# Designing a minibinder for RNA 2',3'-cyclic phosphodiesterase

The target is RNA 2',3'-cyclic phosphodiesterase from Thermomonosporaceae.

Target sequence: MVAARGAPGRRLLVWHVLPSGQPDVVRLVRDCQDRLAGLGGLDKVPAEWLHMTTQIVGFADEIPAEQVQAMTDAVVERMAKLEPIEVELGKLWFHSEAVMLGVRPARALDPIRKGIREAIAQTVAAHQPADEPDWTPHISVAYSNGTGPAAPIVRALNPPPPPSSLRVARVHLVAQQREGHLYRWEVLSEAPLGG

Starting binder: GLSDRLKDLIENNAQVDSFYVKDLPKVHQEFIKQVDDSDESEENKKLAKKILKKLYKLMKKAAKKGKITKKDAKKIKKAAKKLIKEAE

The two are predicted to dock like this:
């Protein structure tokens, strides 16, 4: 049994790709974090909490349990029709709130998100906040905890580390809480790709 | 034309912008250095630096109030993509 993470905030239902089981992804993230280790103003994401947000659903306390189950069943059905997808992970992004790793090709994962969004539209009635239509898949390696300078961060990651493969063979529904700059979750379900 | 690495570098430069205006010249100089340190041809380095200088001017103009708005950040990102396509 994993130790209880009890946080008082509201639980957000999110579909994620969870990459921590892929050693090459973890190695790439740790390489980035090691280069950033001497810099202040960054909270590094622990390996067990690495994630690629695919679709935010909504707060768990606003969605009836039967709608969550219906969404999950619909996502499972739709993901089963997709083959696993291999992408290159490692395109660096220096966003104001995070240092992030992006994917190439940029649109290769769009069928996954489309399927999840269609499943939500069919099953979750009242609380479907629209996410950005221009989804950019990424894995955050560190979150900013201040407004410090960017040039040292950019310098620390030059030359960029070699990219990794990321294989997307499933997505997970999680109940997520934010505590400061840490996102933690309980996995509720998974939806495998490809038959 | 520009390699995928130089295109990534230019697009990433355009995305650093919204909270880091106080060291914008140092950020610009760091991206220039990354182009210079790359294993690209001198012609491609010159082209990439020309694009970075155009983006720097846009970022400086956008940052006159001490920050770059989300609207201006979108415009800068679109300008980077346009300049990359024009260089192809």
């Amino acid at each position: 049994m994993v130790a209880a993470r009890g946080a008082p905030g509201r639980r957000l239902l999110v579909w994620h790709v969870l990459p921590s089981g892929q050693p090459d992804v973890v190695r790439l993230v740790r390489d980035c974090q090691d280069r950033l280790a001497g810099l202040g103003g960054l909270d590094k994401v622990p390996a067990e909490w690495l994630h690629m947000t695919t679709q935010i659903v909504g707060f768990a306390d606003e969605i009836p349990a039967e709608q969550v189950q219906a969404m999950t069943d619909a996502v499972v059905e739709r993901m089963a029709k997709l083959e696993p997808i291999e992408v290159e992970l490692g395109k660096l992004w220096f966003h104001s709130e995070a240092v992030m790793l992006g994917v190439r090709p940029a649109r290769a994962l769009d069928p996954i998100r489309k399927g999840i969004r269609e499943a939500i539209a069919q099953t979750v009635a009242a609380h479907q906040p629209a996410d950005e239509p221009d989804w950019t898949p990424h894995i955050s390696v560190a979150y900013s905890n201040g407004t410090g300078p960017a040039a040292p961060i950019v310098r620390a990651l030059n030359p960029p580390p070699p990219p990794s493969s990321l294989r997307v063979a499933r997505v997970h529904l999680v109940a997520q809480q934010r505590e400061g700059h840490l996102y933690r979750w309980e996995v509720l379900s998974e939806a495998p790709l490809g038959g | 034309g520009l390699s995928d690495r130089l295109k990534d570098l230019i697009e990433n430069n355009a995305q650093v912008d919204s909270f880091y205006v106080k060291d914008l010249p140092k950020v610009h100089q760091e991206f220039i250095k990354q182009v210079d340190d790359s294993d690209e041809s001198e012609e491609n380095k010159k082209l990439a630096k020309k694009i970075l200088k155009k983006l720097y001017k846009l970022m400086k103009k956008a940052a006159k109030k001490g920050k770059i708005t989300k609207k201006d950040a979108k415009k800068i990102k679109k300008a980077a993509k346009k300049l990359i396509k024009e260089a192809e």

All structures and binding effects described here are computed predictions, and none has been measured.

## Round 1

Problem: What happens when the starting binder takes K26E in helix 2 and K77R in helix 4?

Solution: Predicted affinity rises, and this design becomes the baseline. The contacts do not explain the gain: binder position 26 only grazes target Ala151 as either lysine or glutamate, and position 77 makes no lasting contact in either form.

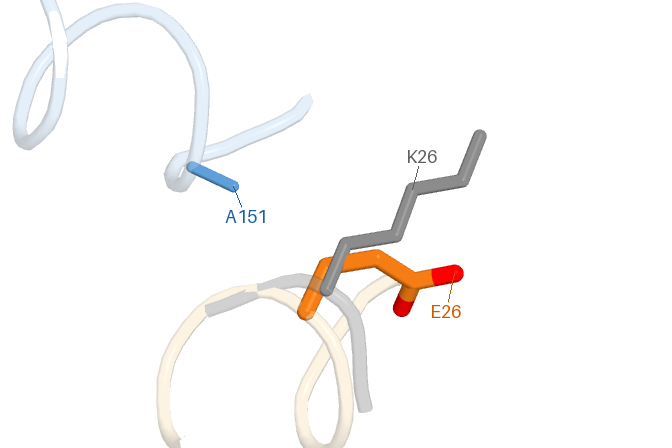
K26E beside target Ala151, with the old side chain in gray, the new one in orange and the target in blue. Here and below, any dashes link polar atoms that lie close in one sampled model; the text goes by what most predictions agree on, which may be fewer bonds.

## Round 2

Problem: How does the binder fare with E11D in helix 1 and E30V in helix 2?

Solution: It is predicted to bind worse, so the baseline stays. Binder Asp11 preserves the salt bridge to target Lys91. Binder Val30 still lies against target Val154 and Arg155, but loses Ala151 and cannot pair with the arginine's charge as glutamate does. That lost bridge is a plausible cause, though some contacts with target Phe94 also disappear.

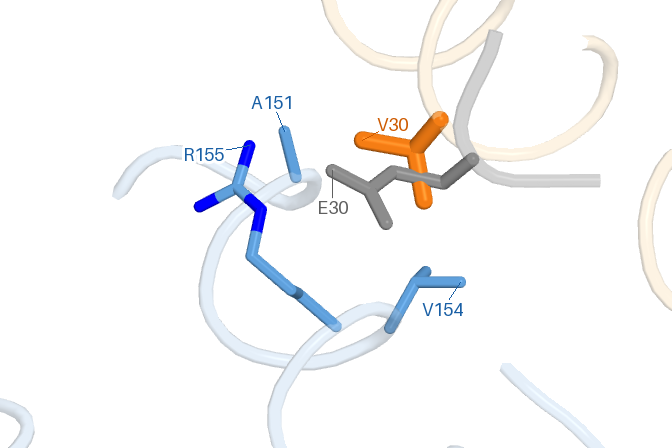
E30V with target Ala151, Val154 and Arg155.

## Round 3

Problem: What follows from D17N in helix 1 together with E30F?

Solution: Predicted affinity falls sharply, and both swaps are dropped. The variant cannot be placed reliably on the target. In the baseline, binder Asp17 has no stable partner, so suspicion falls on replacing Glu30 with a bulky, uncharged ring beside target Arg155.

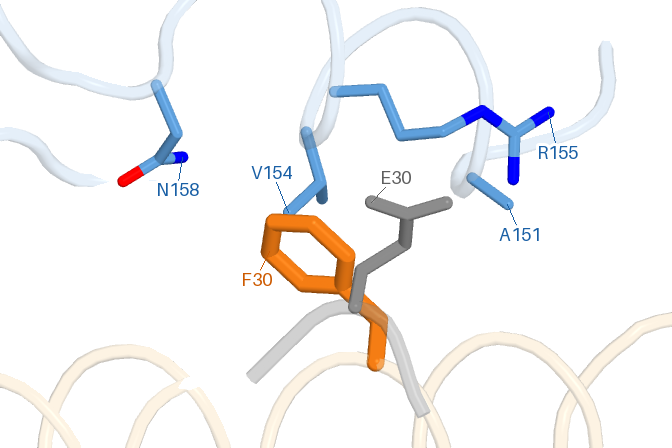
E30F with target Ala151, Val154, Arg155 and Asn158.

## Round 4

Problem: What is the effect of D23Y, in the loop after helix 1, plus F31M in helix 2?

Solution: The pair is predicted to be strongly deleterious and is discarded. No dependable bound structure emerges. In the baseline, binder Asp23 rests on target Pro149 and hydrogen-bonds to the backbone of Ala150 and Ala151, where a helix begins. Aspartate suits the exposed amides of such a helix end, and tyrosine probably does not. Removing binder Phe31's ring from target Phe94 and Val154 may also contribute.

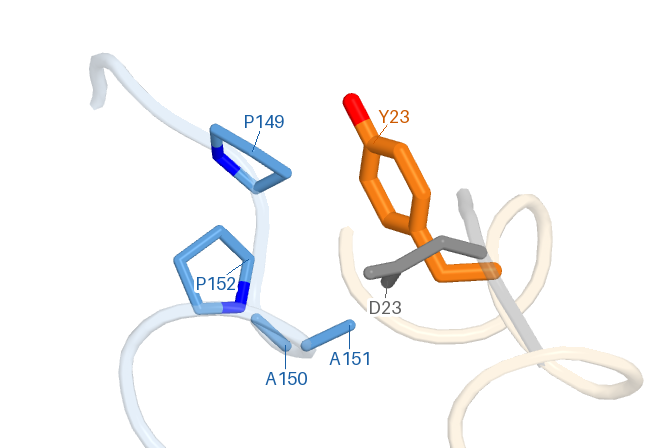
D23Y with target Pro149, Ala150, Ala151 and Pro152.

## Round 5

Problem: Does lengthening an acidic side chain in helix 1, with D4E, change anything?

Solution: The swap is predicted to be neutral, and the baseline stands. With either acid, binder position 4 only brushes target Arg104.

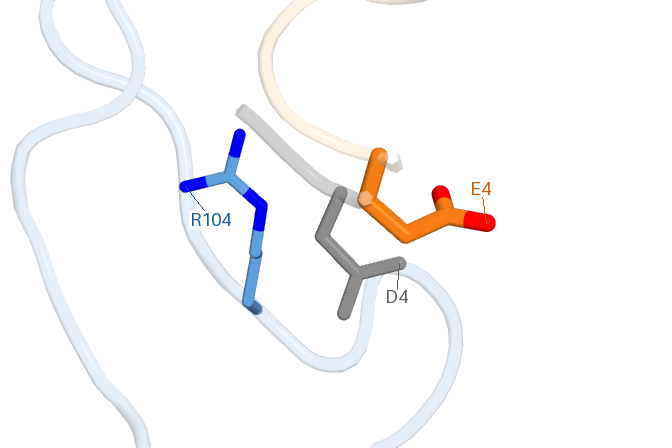
D4E with target Arg104.

## Round 6

Problem: What do D4Q and N12D, both in helix 1, do together?

Solution: They come out about level in the prediction and are not kept. Binder Gln4 still just skims target Arg104. Binder Asn12 sits against target Phe94 and hydrogen-bonds to the backbone of Leu92 and Phe94, whereas Asp12 forms a salt bridge with target Lys91. Binder Arg5 gains a hydrogen bond to target Asn158, while binder Phe31 leaves Phe94. The gains and losses may cancel.

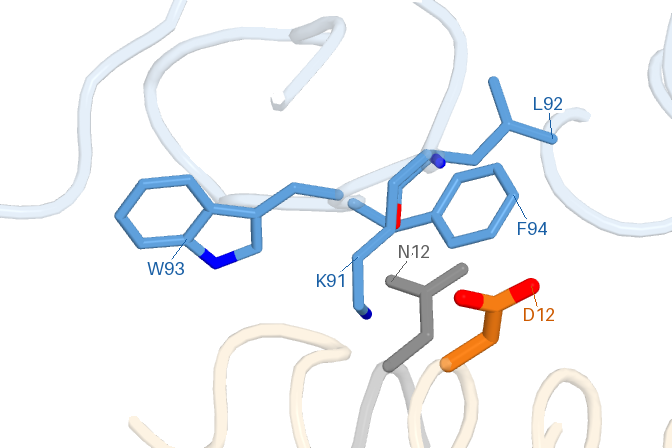
N12D with target Lys91, Leu92, Trp93 and Phe94.

## Round 7

Problem: How does the design respond to E30K and F31L in helix 2?

Solution: It comes out far behind in the prediction, with no trustworthy placement on the target, and the baseline holds. Lysine puts a positive charge where binder Glu30 pairs with target Arg155, so repulsion is a reasonable inference. The loss of the aromatic ring at binder position 31 may share the blame.

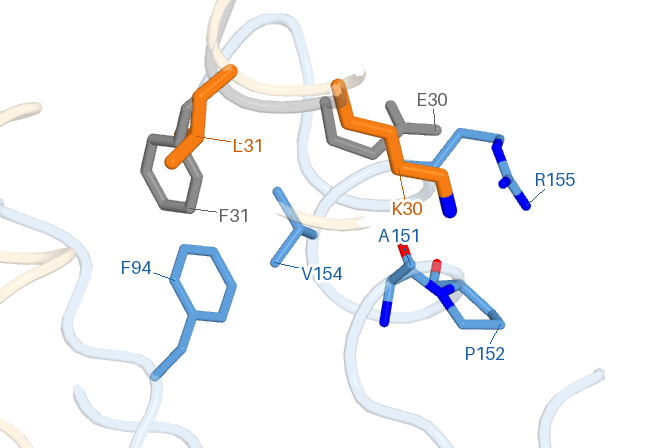
E30K and F31L laid onto the earlier design's pose, with target Phe94, Ala151, Pro152, Val154 and Arg155.

## Round 8

Problem: What does adding a hydroxyl with F31Y do?

Solution: Predicted affinity is about unchanged, so Phe31 stays. Binder Tyr31 keeps target Val154 but loses Phe94, which binder Tyr20 now touches. Binder Asp17 and Gln34 gain hydrogen bonds to the target backbone, with no clear net benefit.

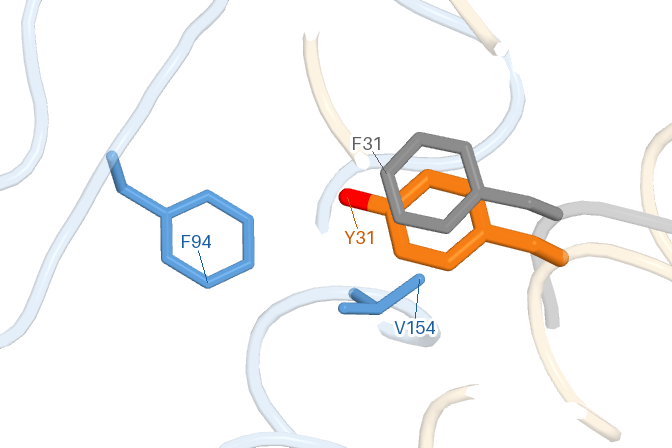
F31Y with target Phe94 and Val154.

## Round 9

Problem: What happens when N12L puts a nonpolar side chain of similar size into helix 1?

Solution: The swap is predicted to boost binding greatly and joins the baseline. Binder Leu12 gives up asparagine's hydrogen bonds to the target backbone and nestles against target Leu92, Trp93 and Phe94. This hydrophobic stretch of strand appears to suit leucine better than asparagine or aspartate. Binder Gln15 takes over the hydrogen bond to Phe94's backbone, and binder Arg5 gains one to target Asn158, although binder Phe31 loses touch with Phe94.

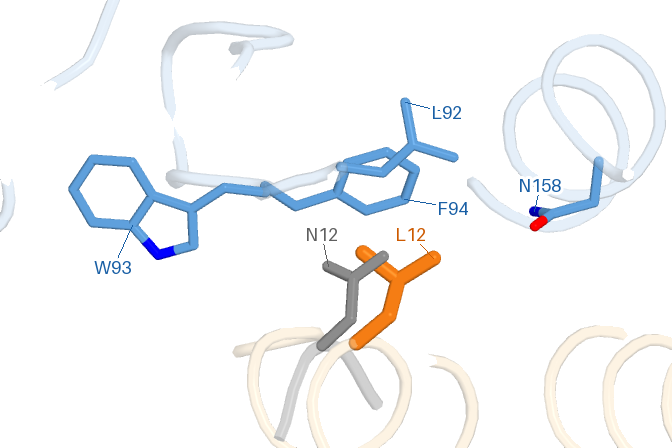
N12L with target Leu92, Trp93, Phe94 and Asn158.

## Round 10

Problem: With Leu12 in place, what do D4E and D17N in helix 1 do?

Solution: The pair comes out ahead in the prediction, and both enter the baseline. Binder Glu4 now forms a salt bridge with target Arg104, where Asp4 has no lasting contact. Binder position 17 lets go of target Ser96, while binder Gln15 and Ser18 settle against target Phe94, with Ser18 also meeting His95. D4E is neutral in round 5, so the gain may depend on Leu12, on D17N or on both.

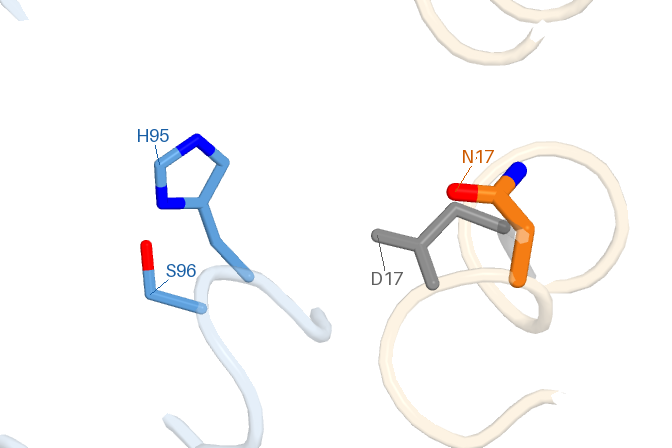
D17N with target His95 and Ser96.

## Round 11

Problem: What is the result of R5S in helix 1 with E30L in helix 2?

Solution: This variant is predicted to bind far worse and is set aside. Binder Ser5 loses arginine's hydrogen bond to target Asn158. Binder Leu30 covers target Ala151, Val154 and Arg155 but forms no salt bridge, and the bridge from binder Glu4 to target Arg104 also goes. Nonpolar contact seemingly cannot replace these polar links, though the swaps' shares are unknown.

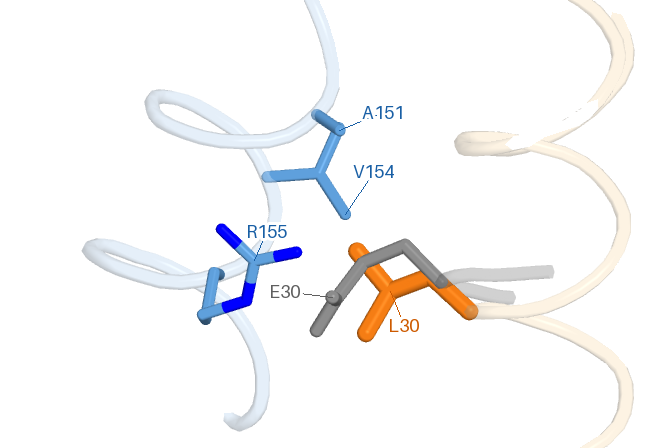
E30L with target Ala151, Val154 and Arg155.

## Round 12

Problem: How does F31I, exchanging a ring for a branched chain, fare?

Solution: Predicted affinity falls, and the baseline keeps Phe31. Both side chains touch target Val154, but helix 1 contacts rearrange: binder Ser18 and Phe19 leave target Phe94, and binder Val16 and Tyr20 move onto it. The ring may help position the helices, which would fit the tolerance for tyrosine.

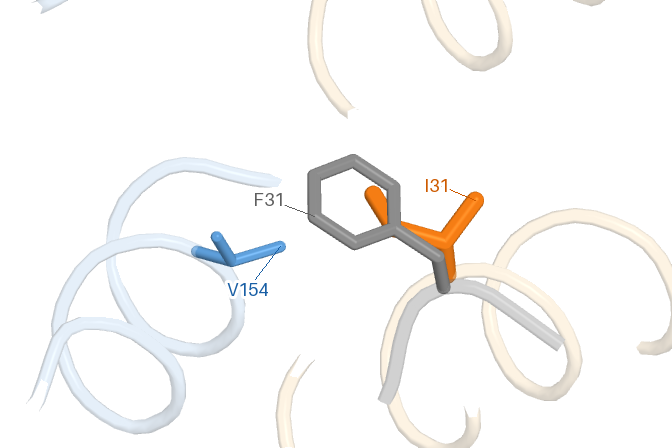
F31I with target Val154.

## Round 13

Problem: What does one extra carbon do, with V27I in helix 2?

Solution: It is predicted to diminish binding severely, so Val27 remains. Binder Val27 fits against target Ala150 and Ala151, while Ile27 reaches only Ala150. Binder Leu12, Gln15 and Ser18 also stop packing against target Phe94. The fit over the alanines is probably tight enough that added bulk shifts the binder.

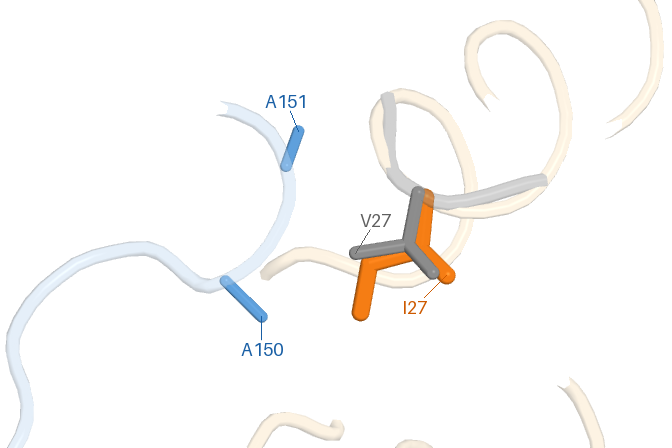
V27I with target Ala150 and Ala151.

## Round 14

Problem: What comes of combining F19W in helix 1 with F31L?

Solution: The combination is predicted to be deleterious and is not adopted. Binder Phe19 touches target Phe94, Glu97, Ala98, Val99 and Ser144. Trp19 loses Val99 but adds His95 and Ser96, including a backbone hydrogen bond to the latter. Binder Leu31 retains target Val154. Elsewhere, binder Leu12 loses target Trp93, and binder Ser18 loses its packing. Either the larger ring at 19 or the missing ring at 31 could disturb those neighbors.

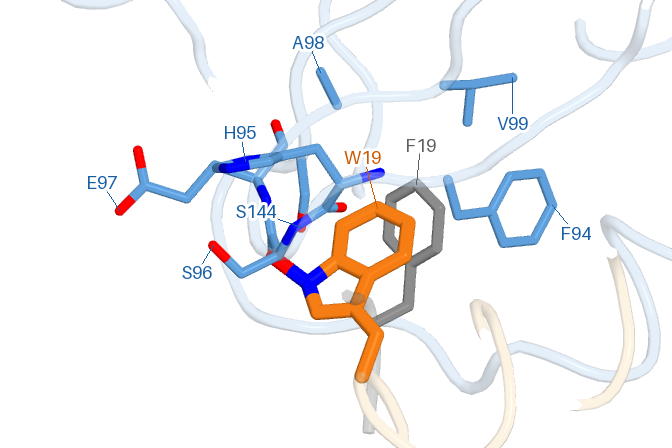
F19W, with the old binder laid onto the new pose, beside target Phe94 through Val99 and Ser144.

## Round 15

Problem: How do E4D and F19K in helix 1 affect the design?

Solution: It comes out behind in the prediction, leaving the baseline intact. The shorter binder Asp4 loses the bridge to target Arg104. Binder Lys19 touches only target Ser96, abandoning the broad patch under phenylalanine, and binder Gln15 and Ser18 no longer pack against target Phe94. Both swaps plausibly contribute.

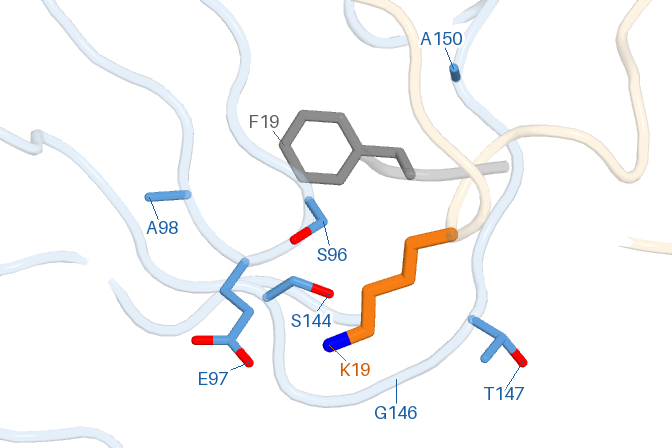
F19K with nearby target residues including Ser96, Glu97, Ala98 and Ser144.

## The final design

The best design carries D4E, N12L, D17N, K26E and K77R, and is predicted to bind far better than the start, with a confidently modelled interface.

Final binder: GLSERLKDLIELNAQVNSFYVKDLPEVHQEFIKQVDDSDESEENKKLAKKILKKLYKLMKKAAKKGKITKKDAKKIRKAAKKLIKEAE

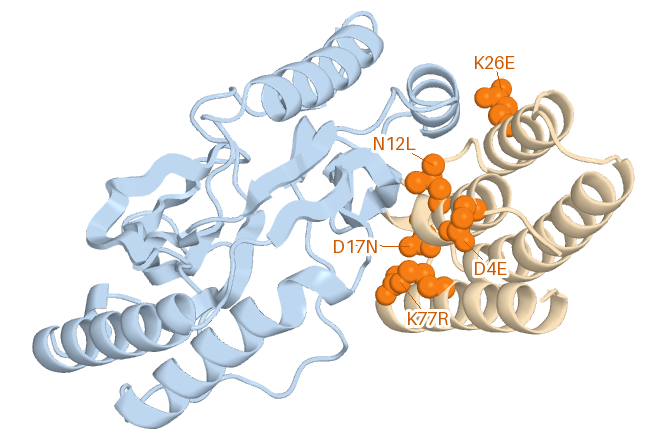
The final complex, with the target in pale blue, the binder in pale orange and side chains that differ from the start as orange spheres.

## What this target wants from a binder

Along helix 1, the predictions favor hydrophobic coverage around target Phe94. Binder Leu12 has the clearest support, with Gln15 bonding to the strand's backbone and Phe19 covering the adjacent patch. Around them, binder Glu4 and Asp8 pair with target Arg104, binder Glu11 with target Lys91, and binder Arg5 with target Asn158.

Against the target helix, the predictions favor binder Asp23 at the helix's start, compact Val27 over its alanines, Glu30 opposite target Arg155, and an aromatic residue at 31 against target Val154. They argue against isoleucine at 27 or 31. They also disfavor lysine at 19 and losing the acid at 23 or 30, although that evidence comes only from paired swaps.